Client: My target is an FeS cluster biogenesis domain-containing protein from Eubacteriales, possibly just one domain of it, and my binder is a nanobody.

Target: MSIELTQAAKDQLDKMLSDDRYMRIALNKTGCCNFTLDFYVDRMRSKDELIDVDGYGFLISELEKPILDSVVKIDYGRKGIFKDFRAVMR

Starting nanobody: QVQLQESGGGLVQPGGSLRLSCAASGSISSSSSMGWYRQVPGKERELVATILSRGKTGFADSARGRFTISRGNAKNTVYLQMNNLKPEDTAVYYCWSGVGSNLKDRTWGQGTQVTVSS

Modelled complex:
């Protein structure tokens, strides 16, 4: 099952990413059974996987591989006084 | 079933160049990405270069600035141009292709040996 990008996410990626830069998805565990997925701009490293989501590149490590099956959609939107990316989980 | 076939590997001296090719036996989705991994025996496979479905390219640190990746107009072929080769580039190079974000559904070639030695 493929992850979807909202148009808002695509628009923001087009603004943020230059050549040789990709959006990293990083697992951030909070307690024994909880996690968040953080998004930030990074470069590709030899231990990464670069996944193709609607033609946009996302970097993951071995840690994120199991959770990607649960991600349905990546969105970009209002979060208090900031906007941010978020993963919508099934 | 689509199969991928690599070619262009061989023996080259340090500082030399090689161009790897990878051809699909049939039609590949226009939404596919393609790329190259390499593996030294006894070590984990490592990412070298990727070309995404919309044409953006990516390179691991070891390849950046020395390698380029391109895709044929019909999108069934990917090329890896390797310049200024070093002994640490010696490995079996594997082509891959896949659609979407599912890493387990990628198709892999048989590999082509690249040896950089004086």
């Amino acid at each position: 099952m493929s992850i979807e990008l909202t148009q808002a996410a695509k628009d923001q990626l087009d603004k943020m990413l230059s050549d040789d830069r990709y959006m990293r998805i990083a697992l951030n565990k909070t307690g024994c059974c909880n996690f968040t997925l953080d998004f930030y701009v990074d470069r590709m490293r030899s231990k990464d996987e670069l996944i193709d989501v609607d033609g946009y590149g996302f970097l993951i490590s071995e840690l994120e591989k199991p959770i990607l099956d649960s991600v349905v959609k990546i969105d970009y939107g209002r979060k208090g006084i900031f906007k941010d990316f978020r993963a919508v989980m099934r | 079933q689509v199969q991928l076939q690599e070619s262009g590997g061989g023996l080259v001296q340090p500082g030399g160049s090689l161009r790897l090719s990878c051809a699909a036996s049939g039609s590949i989705s226009s939404s596919s990405s393609m790329g190259w991994y390499r593996q030294v025996p006894g070590k984990e496979r490592e990412l070298v270069a990727t070309i995404l479905s919309r044409g953006k390219t990516g390179f691991a640190d070891s390849a950046r600035g020395r390698f380029t990746i391109s895709r044929g107009n019909a999108k069934n072929t990917v090329y890896l141009q390797m310049n200024n080769l070093k002994p640490e580039d010696t490995a079996v190079y594997y082509c891959w292709s896949g659609v979407g974000s599912n890493l387990k559904d990628r198709t892999w070639g048989q590999g082509t040996q690249v040896t950089v030695s004086s």

Where does it sit?

Consultant: Mainly on the target's acidic stretch from Glu49 to Asp54, the loop from Met44 to Ser46, and the area around Tyr22. Its CDR2, CDR3 and framework all take part. Numbering is sequential along each chain, with no antibody scheme. All structures and outcomes here are computed rather than measured. Each round tests a mutation against the template, the best design so far.

Client: Does T50L leave binding unchanged?

Consultant: No, predicted binding goes down. Thr50, in CDR2, rests against the target's Leu50. Leucine keeps that contact and reaches the target's Met44, but the nanobody's Tyr37 loses its hydrogen bond to Glu49. The extra bulk may shift the neighbouring polar contacts.

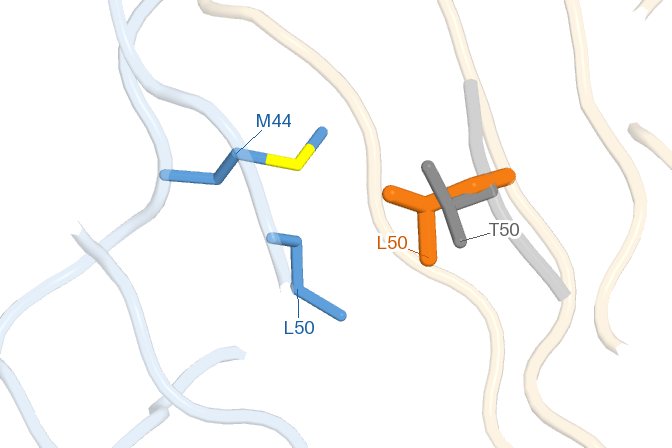
T50L beside target Met44 and Leu50, with the old side chain gray, the new one orange and target residues blue. The close-ups each come from a single predicted structure, whose polar contacts are dashed; the description keeps to bonds found in a majority of the models.

Client: I'm deciding whether to order T57I. Does it bind better or worse than the template?

Consultant: Better; predicted binding improves, so it joins the template. This CDR2 position hydrogen-bonds to the target's Tyr22 through its backbone, as isoleucine still does. Elsewhere, the nanobody's Leu52 gains contact with target Gly57, and its Ser101 bonds to Ser2. Any benefit looks indirect, perhaps from how the loop settles.

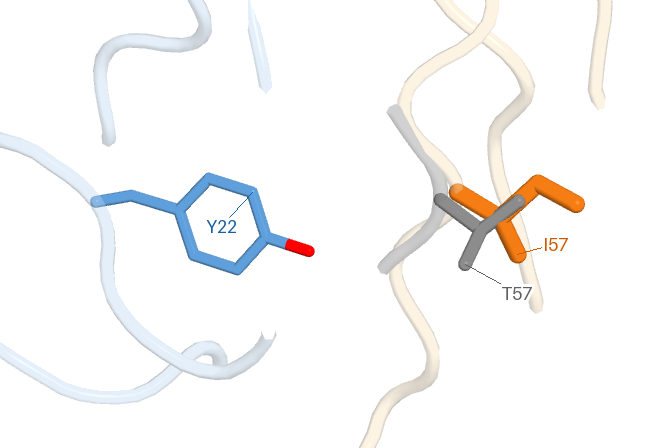
T57I beside target Tyr22.

Client: Determine whether binding rises after R54I.

Consultant: No, it falls in the prediction. Arg54, in CDR2, lies against the target's Gly55 and Tyr56 and hydrogen-bonds to the latter. Isoleucine keeps only the Gly55 contact, and the nanobody's Arg45 loses a salt bridge to Glu49. Arginine's reach and hydrogen-bond donors probably both matter.

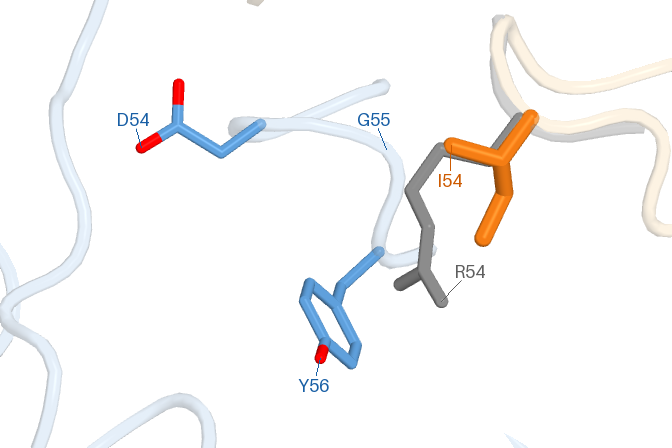
R54I with target Asp54, Gly55 and Tyr56.

Client: Any binding benefit from S101H?

Consultant: None. It's a predicted liability. Ser101, in CDR3, hydrogen-bonds to the target's Ser2 and to the backbone of Ile3. Histidine touches both, plus Ile51, but loses those bonds, and the nanobody's Lys104 gives up a salt bridge to Asp69. The ring seems a poor substitute for a small hydroxyl.

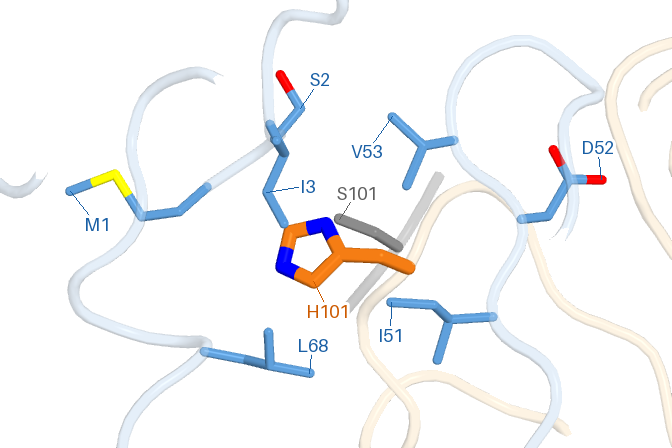
S101H among target residues including Ser2, Ile3, Ile51 and Asp52.

Client: Is the L52Q variant a stronger binder than the template?

Consultant: Yes, it is predicted to be stronger, and we keep it. Leu52, in CDR2, sits against the target's Leu50, Asp52 and Gly57. Glutamine stays against the first two and adds a hydrogen bond to the backbone of Gly55, so an amide seems to suit this partly polar patch. The framework also picks up contacts with target Arg45 and Asp48, although the nanobody's Arg54 and Ser101 give up some hydrogen bonds.

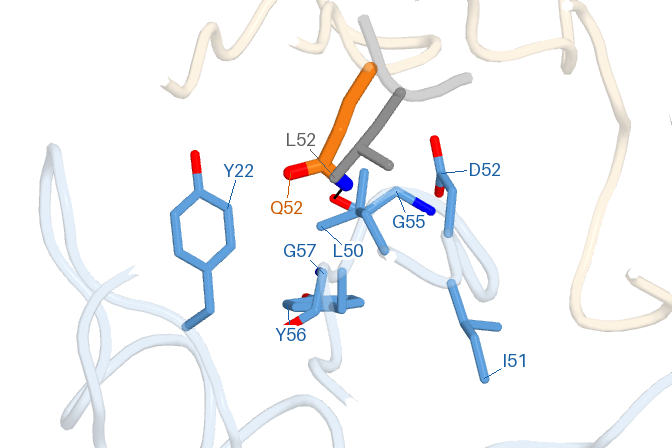
L52Q with target residues including Leu50, Asp52, Gly55 and Gly57.

Client: In your view, is N102G a gain or a loss for binding?

Consultant: Seemingly a loss, going by the model. Asn102, in CDR3, only grazes the target's Met1, as does glycine. The nanobody's Gln52 loses contact with Asp52. Glycine may loosen the loop, but the local contacts explain little.

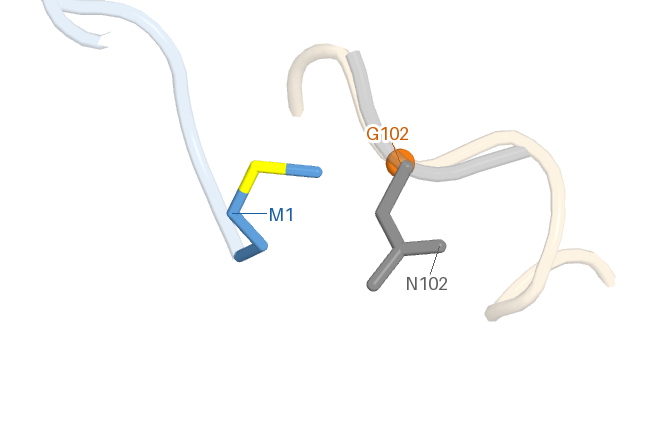
N102G near target Met1.

Client: Does N102R leave binding unchanged?

Consultant: No, predicted binding goes down sharply. The model finds no reliable placement for this variant, so there are no new contacts to read. A long, charged side chain may be hard to accommodate beside the target's N-terminus.

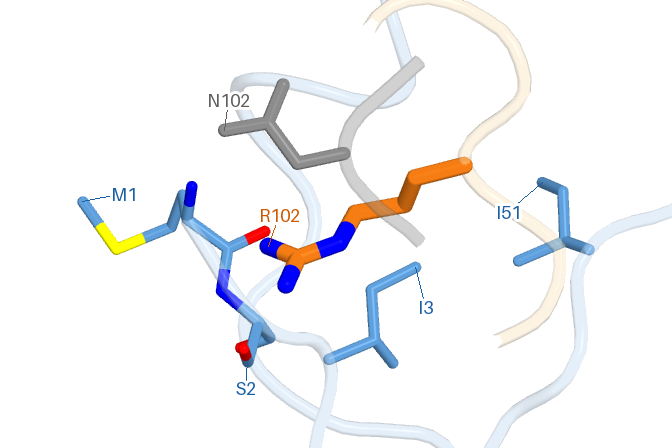
N102R laid onto the earlier design's pose, near target Met1, Ser2, Ile3 and Ile51.

Client: If I order G100A, should I expect better or worse binding?

Consultant: Much worse; predicted binding drops steeply. Gly100, in CDR3, just brushes the target's Ile51 and Asp52. Alanine gains a backbone hydrogen bond with Asp52, but the nanobody's Arg54 loses its bond to Asp54, and framework contacts with target Arg43 and Arg45 disappear. The loop may need glycine's flexibility or its lack of bulk.

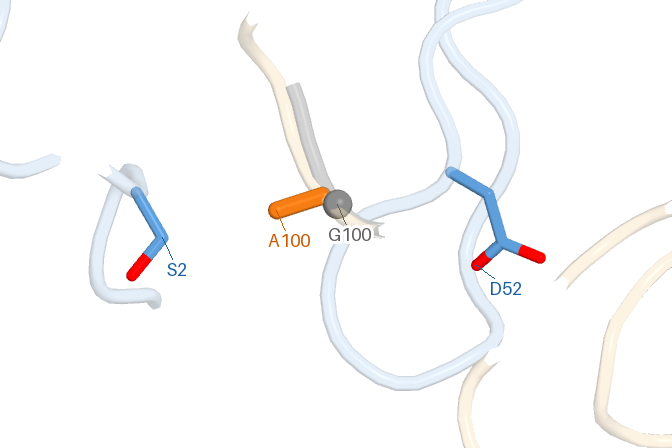
G100A with target Ser2 and Asp52.

Client: Tell me whether binding rises after G58N.

Consultant: No, it is predicted to fall a long way. Gly58, in CDR2, makes only glancing contact with the target's Tyr22 and Met44. With asparagine, no dependable complex emerges. My inference is that there is little room for a side chain there.

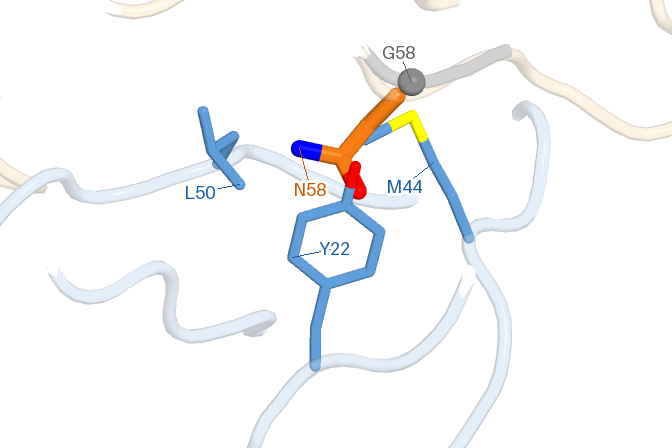
G58N laid onto the earlier design's pose, with target Tyr22, Met44 and Leu50.

Client: Any benefit from L103H?

Consultant: None; the model makes it a liability. Leu103, in CDR3, leans on the target's Glu49 and Lys65. Histidine hydrogen-bonds to Asp69 and the Lys65 backbone but leaves Glu49, as does the nanobody's Tyr37. The new bonds apparently don't make up for leucine's fit against the carbon stretches of those charged side chains.

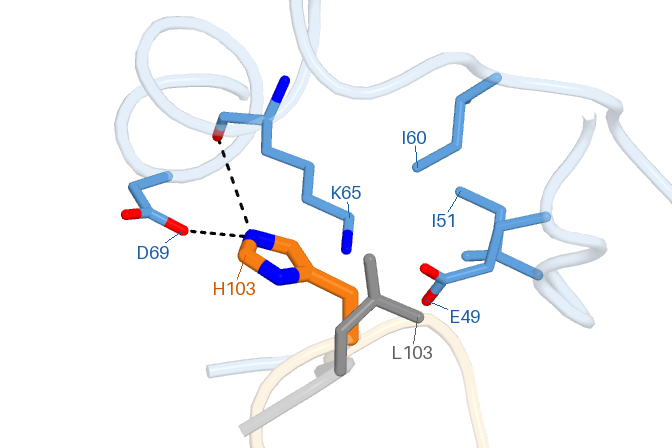
L103H with target residues including Glu49, Lys65 and Asp69.

Client: Is R54S a stronger binder than the template?

Consultant: No, it is predicted to be far weaker. In this template, the nanobody's Arg54 hydrogen-bonds to the backbone of target Asp54 and touches Gly55. The serine variant cannot be placed with confidence. As with isoleucine, the shorter, uncharged side chain probably fails to hold this edge.

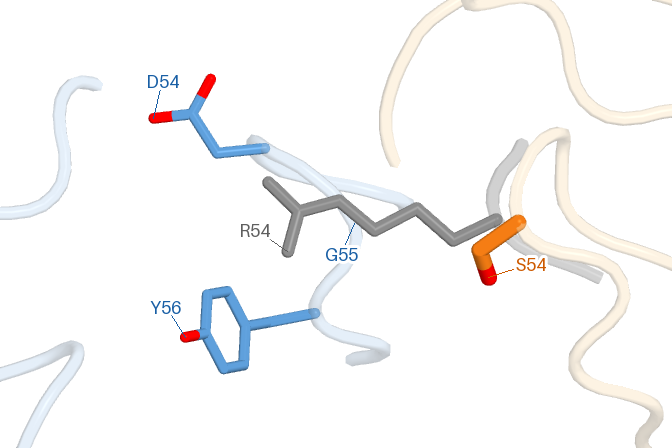
R54S laid onto the earlier design's pose, with target Asp54, Gly55 and Tyr56.

Client: Would you call G100M a gain or a loss?

Consultant: Seemingly a large loss, as modelled. Methionine presses on the target's Asp52, which glycine hardly meets, but the nanobody's Tyr37 and Leu103 both come away from Glu49. Taken with alanine, this suggests that a side chain here disturbs contacts elsewhere.

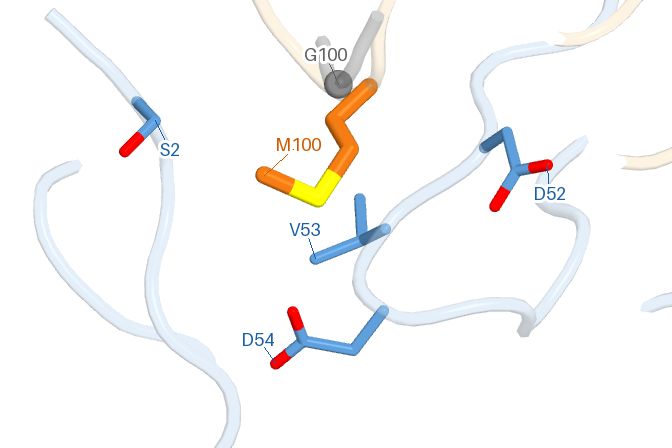
G100M with target Ser2, Asp52, Val53 and Asp54.

Client: Does S101N leave binding unchanged?

Consultant: No, predicted binding goes down. Asparagine keeps serine's hydrogen bond to the target's Ile3 backbone and adds contact with Ser2 and Val53, while the nanobody's Ala60 parts from Arg45. That doesn't clearly explain the drop, though both replacements tried here are larger than serine.

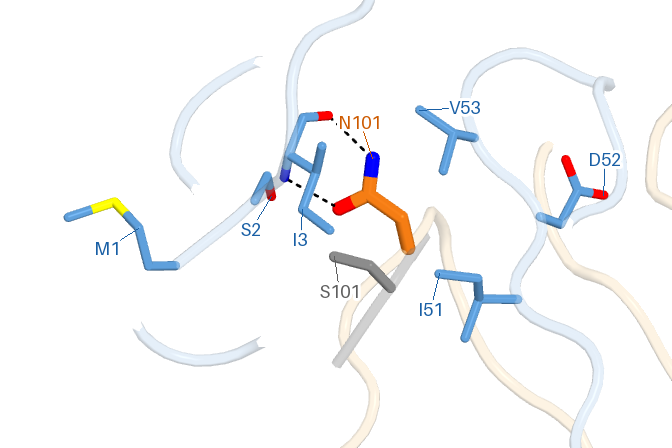
S101N among target residues including Ser2, Ile3 and Val53.

Client: I'm considering ordering L103K. Better or worse than the template?

Consultant: Far worse; predicted binding drops, and the model settles on no convincing arrangement. Lysine might seem a partner for the target's Glu49, but leucine also touches Lys65, which could repel another positive charge.

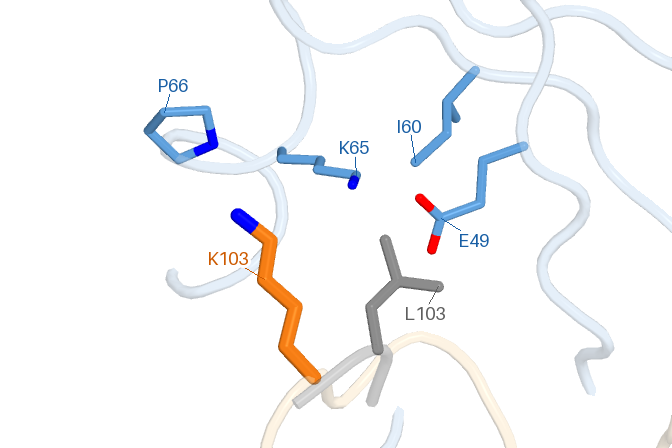
L103K laid onto the earlier design's pose, with target Glu49, Ile60, Lys65 and Pro66.

Client: Determine whether binding rises after L103E.

Consultant: No, it falls steeply in the model. Glutamate forms a salt bridge with the target's Lys65 but brings negative charge close to Glu49, and the nanobody's Tyr37 loses its hydrogen bond there. With opposite charges flanking this position, either sign probably meets repulsion, which neutral leucine avoids.

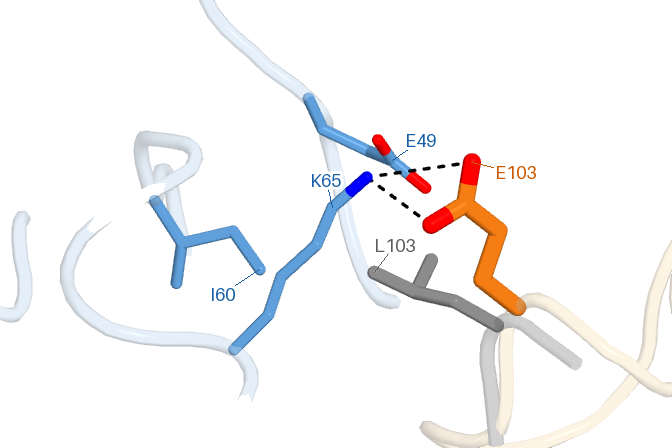
L103E with target Glu49, Ile60 and Lys65.

Client: Any binding benefit from F59A?

Consultant: Yes, a predicted benefit, and it enters the template. Phe59, in CDR2, scarcely meets the target's Met44, and the same goes for alanine. The gains are in the framework: Ala60 now touches Met44, Asp61 forms a backbone hydrogen bond with it, and Leu47 reaches target Glu49. Removing the ring may let this segment settle closer.

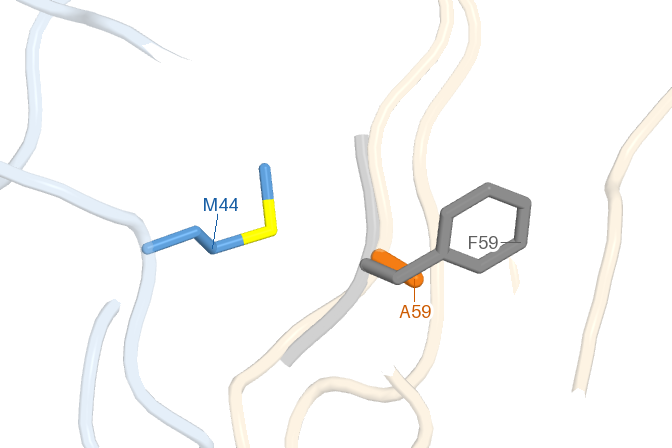
F59A near target Met44.

Client: Is N102S a stronger binder than the template?

Consultant: No, it is predicted to be about equivalent, so Asn102 stays. Serine gives up the faint touch on the target's Met1, while the nanobody's Ser101 regains a hydrogen bond to the Ile3 backbone. Given the glycine and arginine results, a modest polar side chain seems to suit this position.

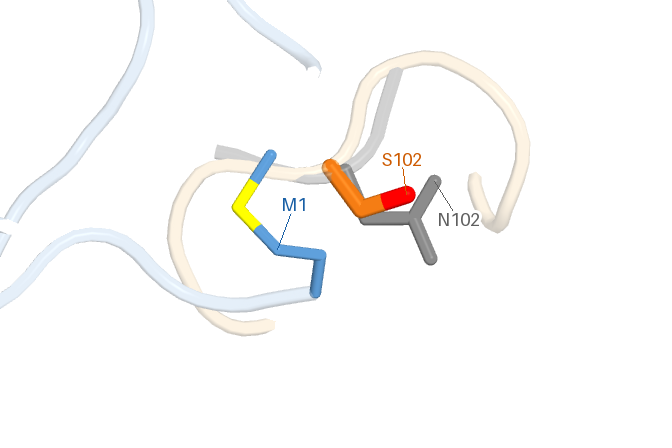
N102S near target Met1.

Client: Which design comes out best overall?

Consultant: The one carrying L52Q/T57I/F59A, all in CDR2. It is predicted to bind far better than the starting nanobody, and its modelled interface is confident.

Final nanobody: QVQLQESGGGLVQPGGSLRLSCAASGSISSSSSMGWYRQVPGKERELVATIQSRGKIGAADSARGRFTISRGNAKNTVYLQMNNLKPEDTAVYYCWSGVGSNLKDRTWGQGTQVTVSS

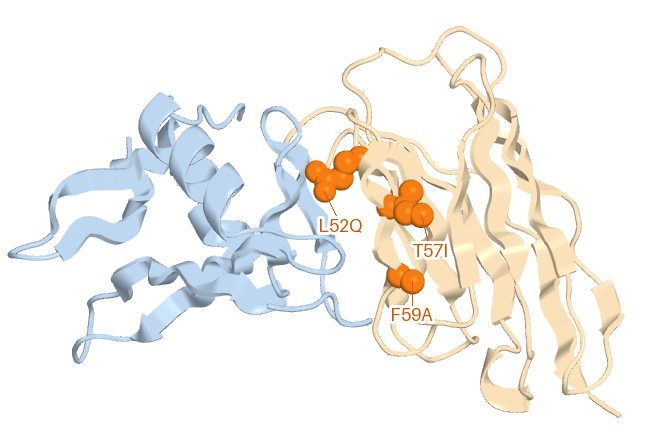
The whole final complex, with the target pale blue, the nanobody pale orange and the side chains that differ from the start as orange spheres.

Client: So what does this target want from a binder?

Consultant: The predictions favor polar partners along its acidic stretch. The nanobody's Tyr37, Arg45 and Arg106 engage Glu49, Ser53 bonds to Asp52, and Gln52 and the long, basic Arg54 bond to the backbone at Gly55 and Asp54. Framework residues Leu47, Ala60, Asp61 and Arg64 hold the target's loop around Met44, and Lys104 pairs with Asp69, although none of those positions is varied here.

In CDR2, the models prefer threonine over leucine at 50, isoleucine over threonine at 57, glycine at 58 and a small side chain at 59. In CDR3, they favor glycine at 100, serine at 101, a modest polar residue at 102 and hydrophobic leucine at 103.

They argue against giving either glycine a side chain, enlarging Ser101, shortening Arg54, or putting a charge between the target's Glu49 and Lys65. Be wary, too, of a new local contact that costs an established one, especially the bond from Tyr37 to Glu49.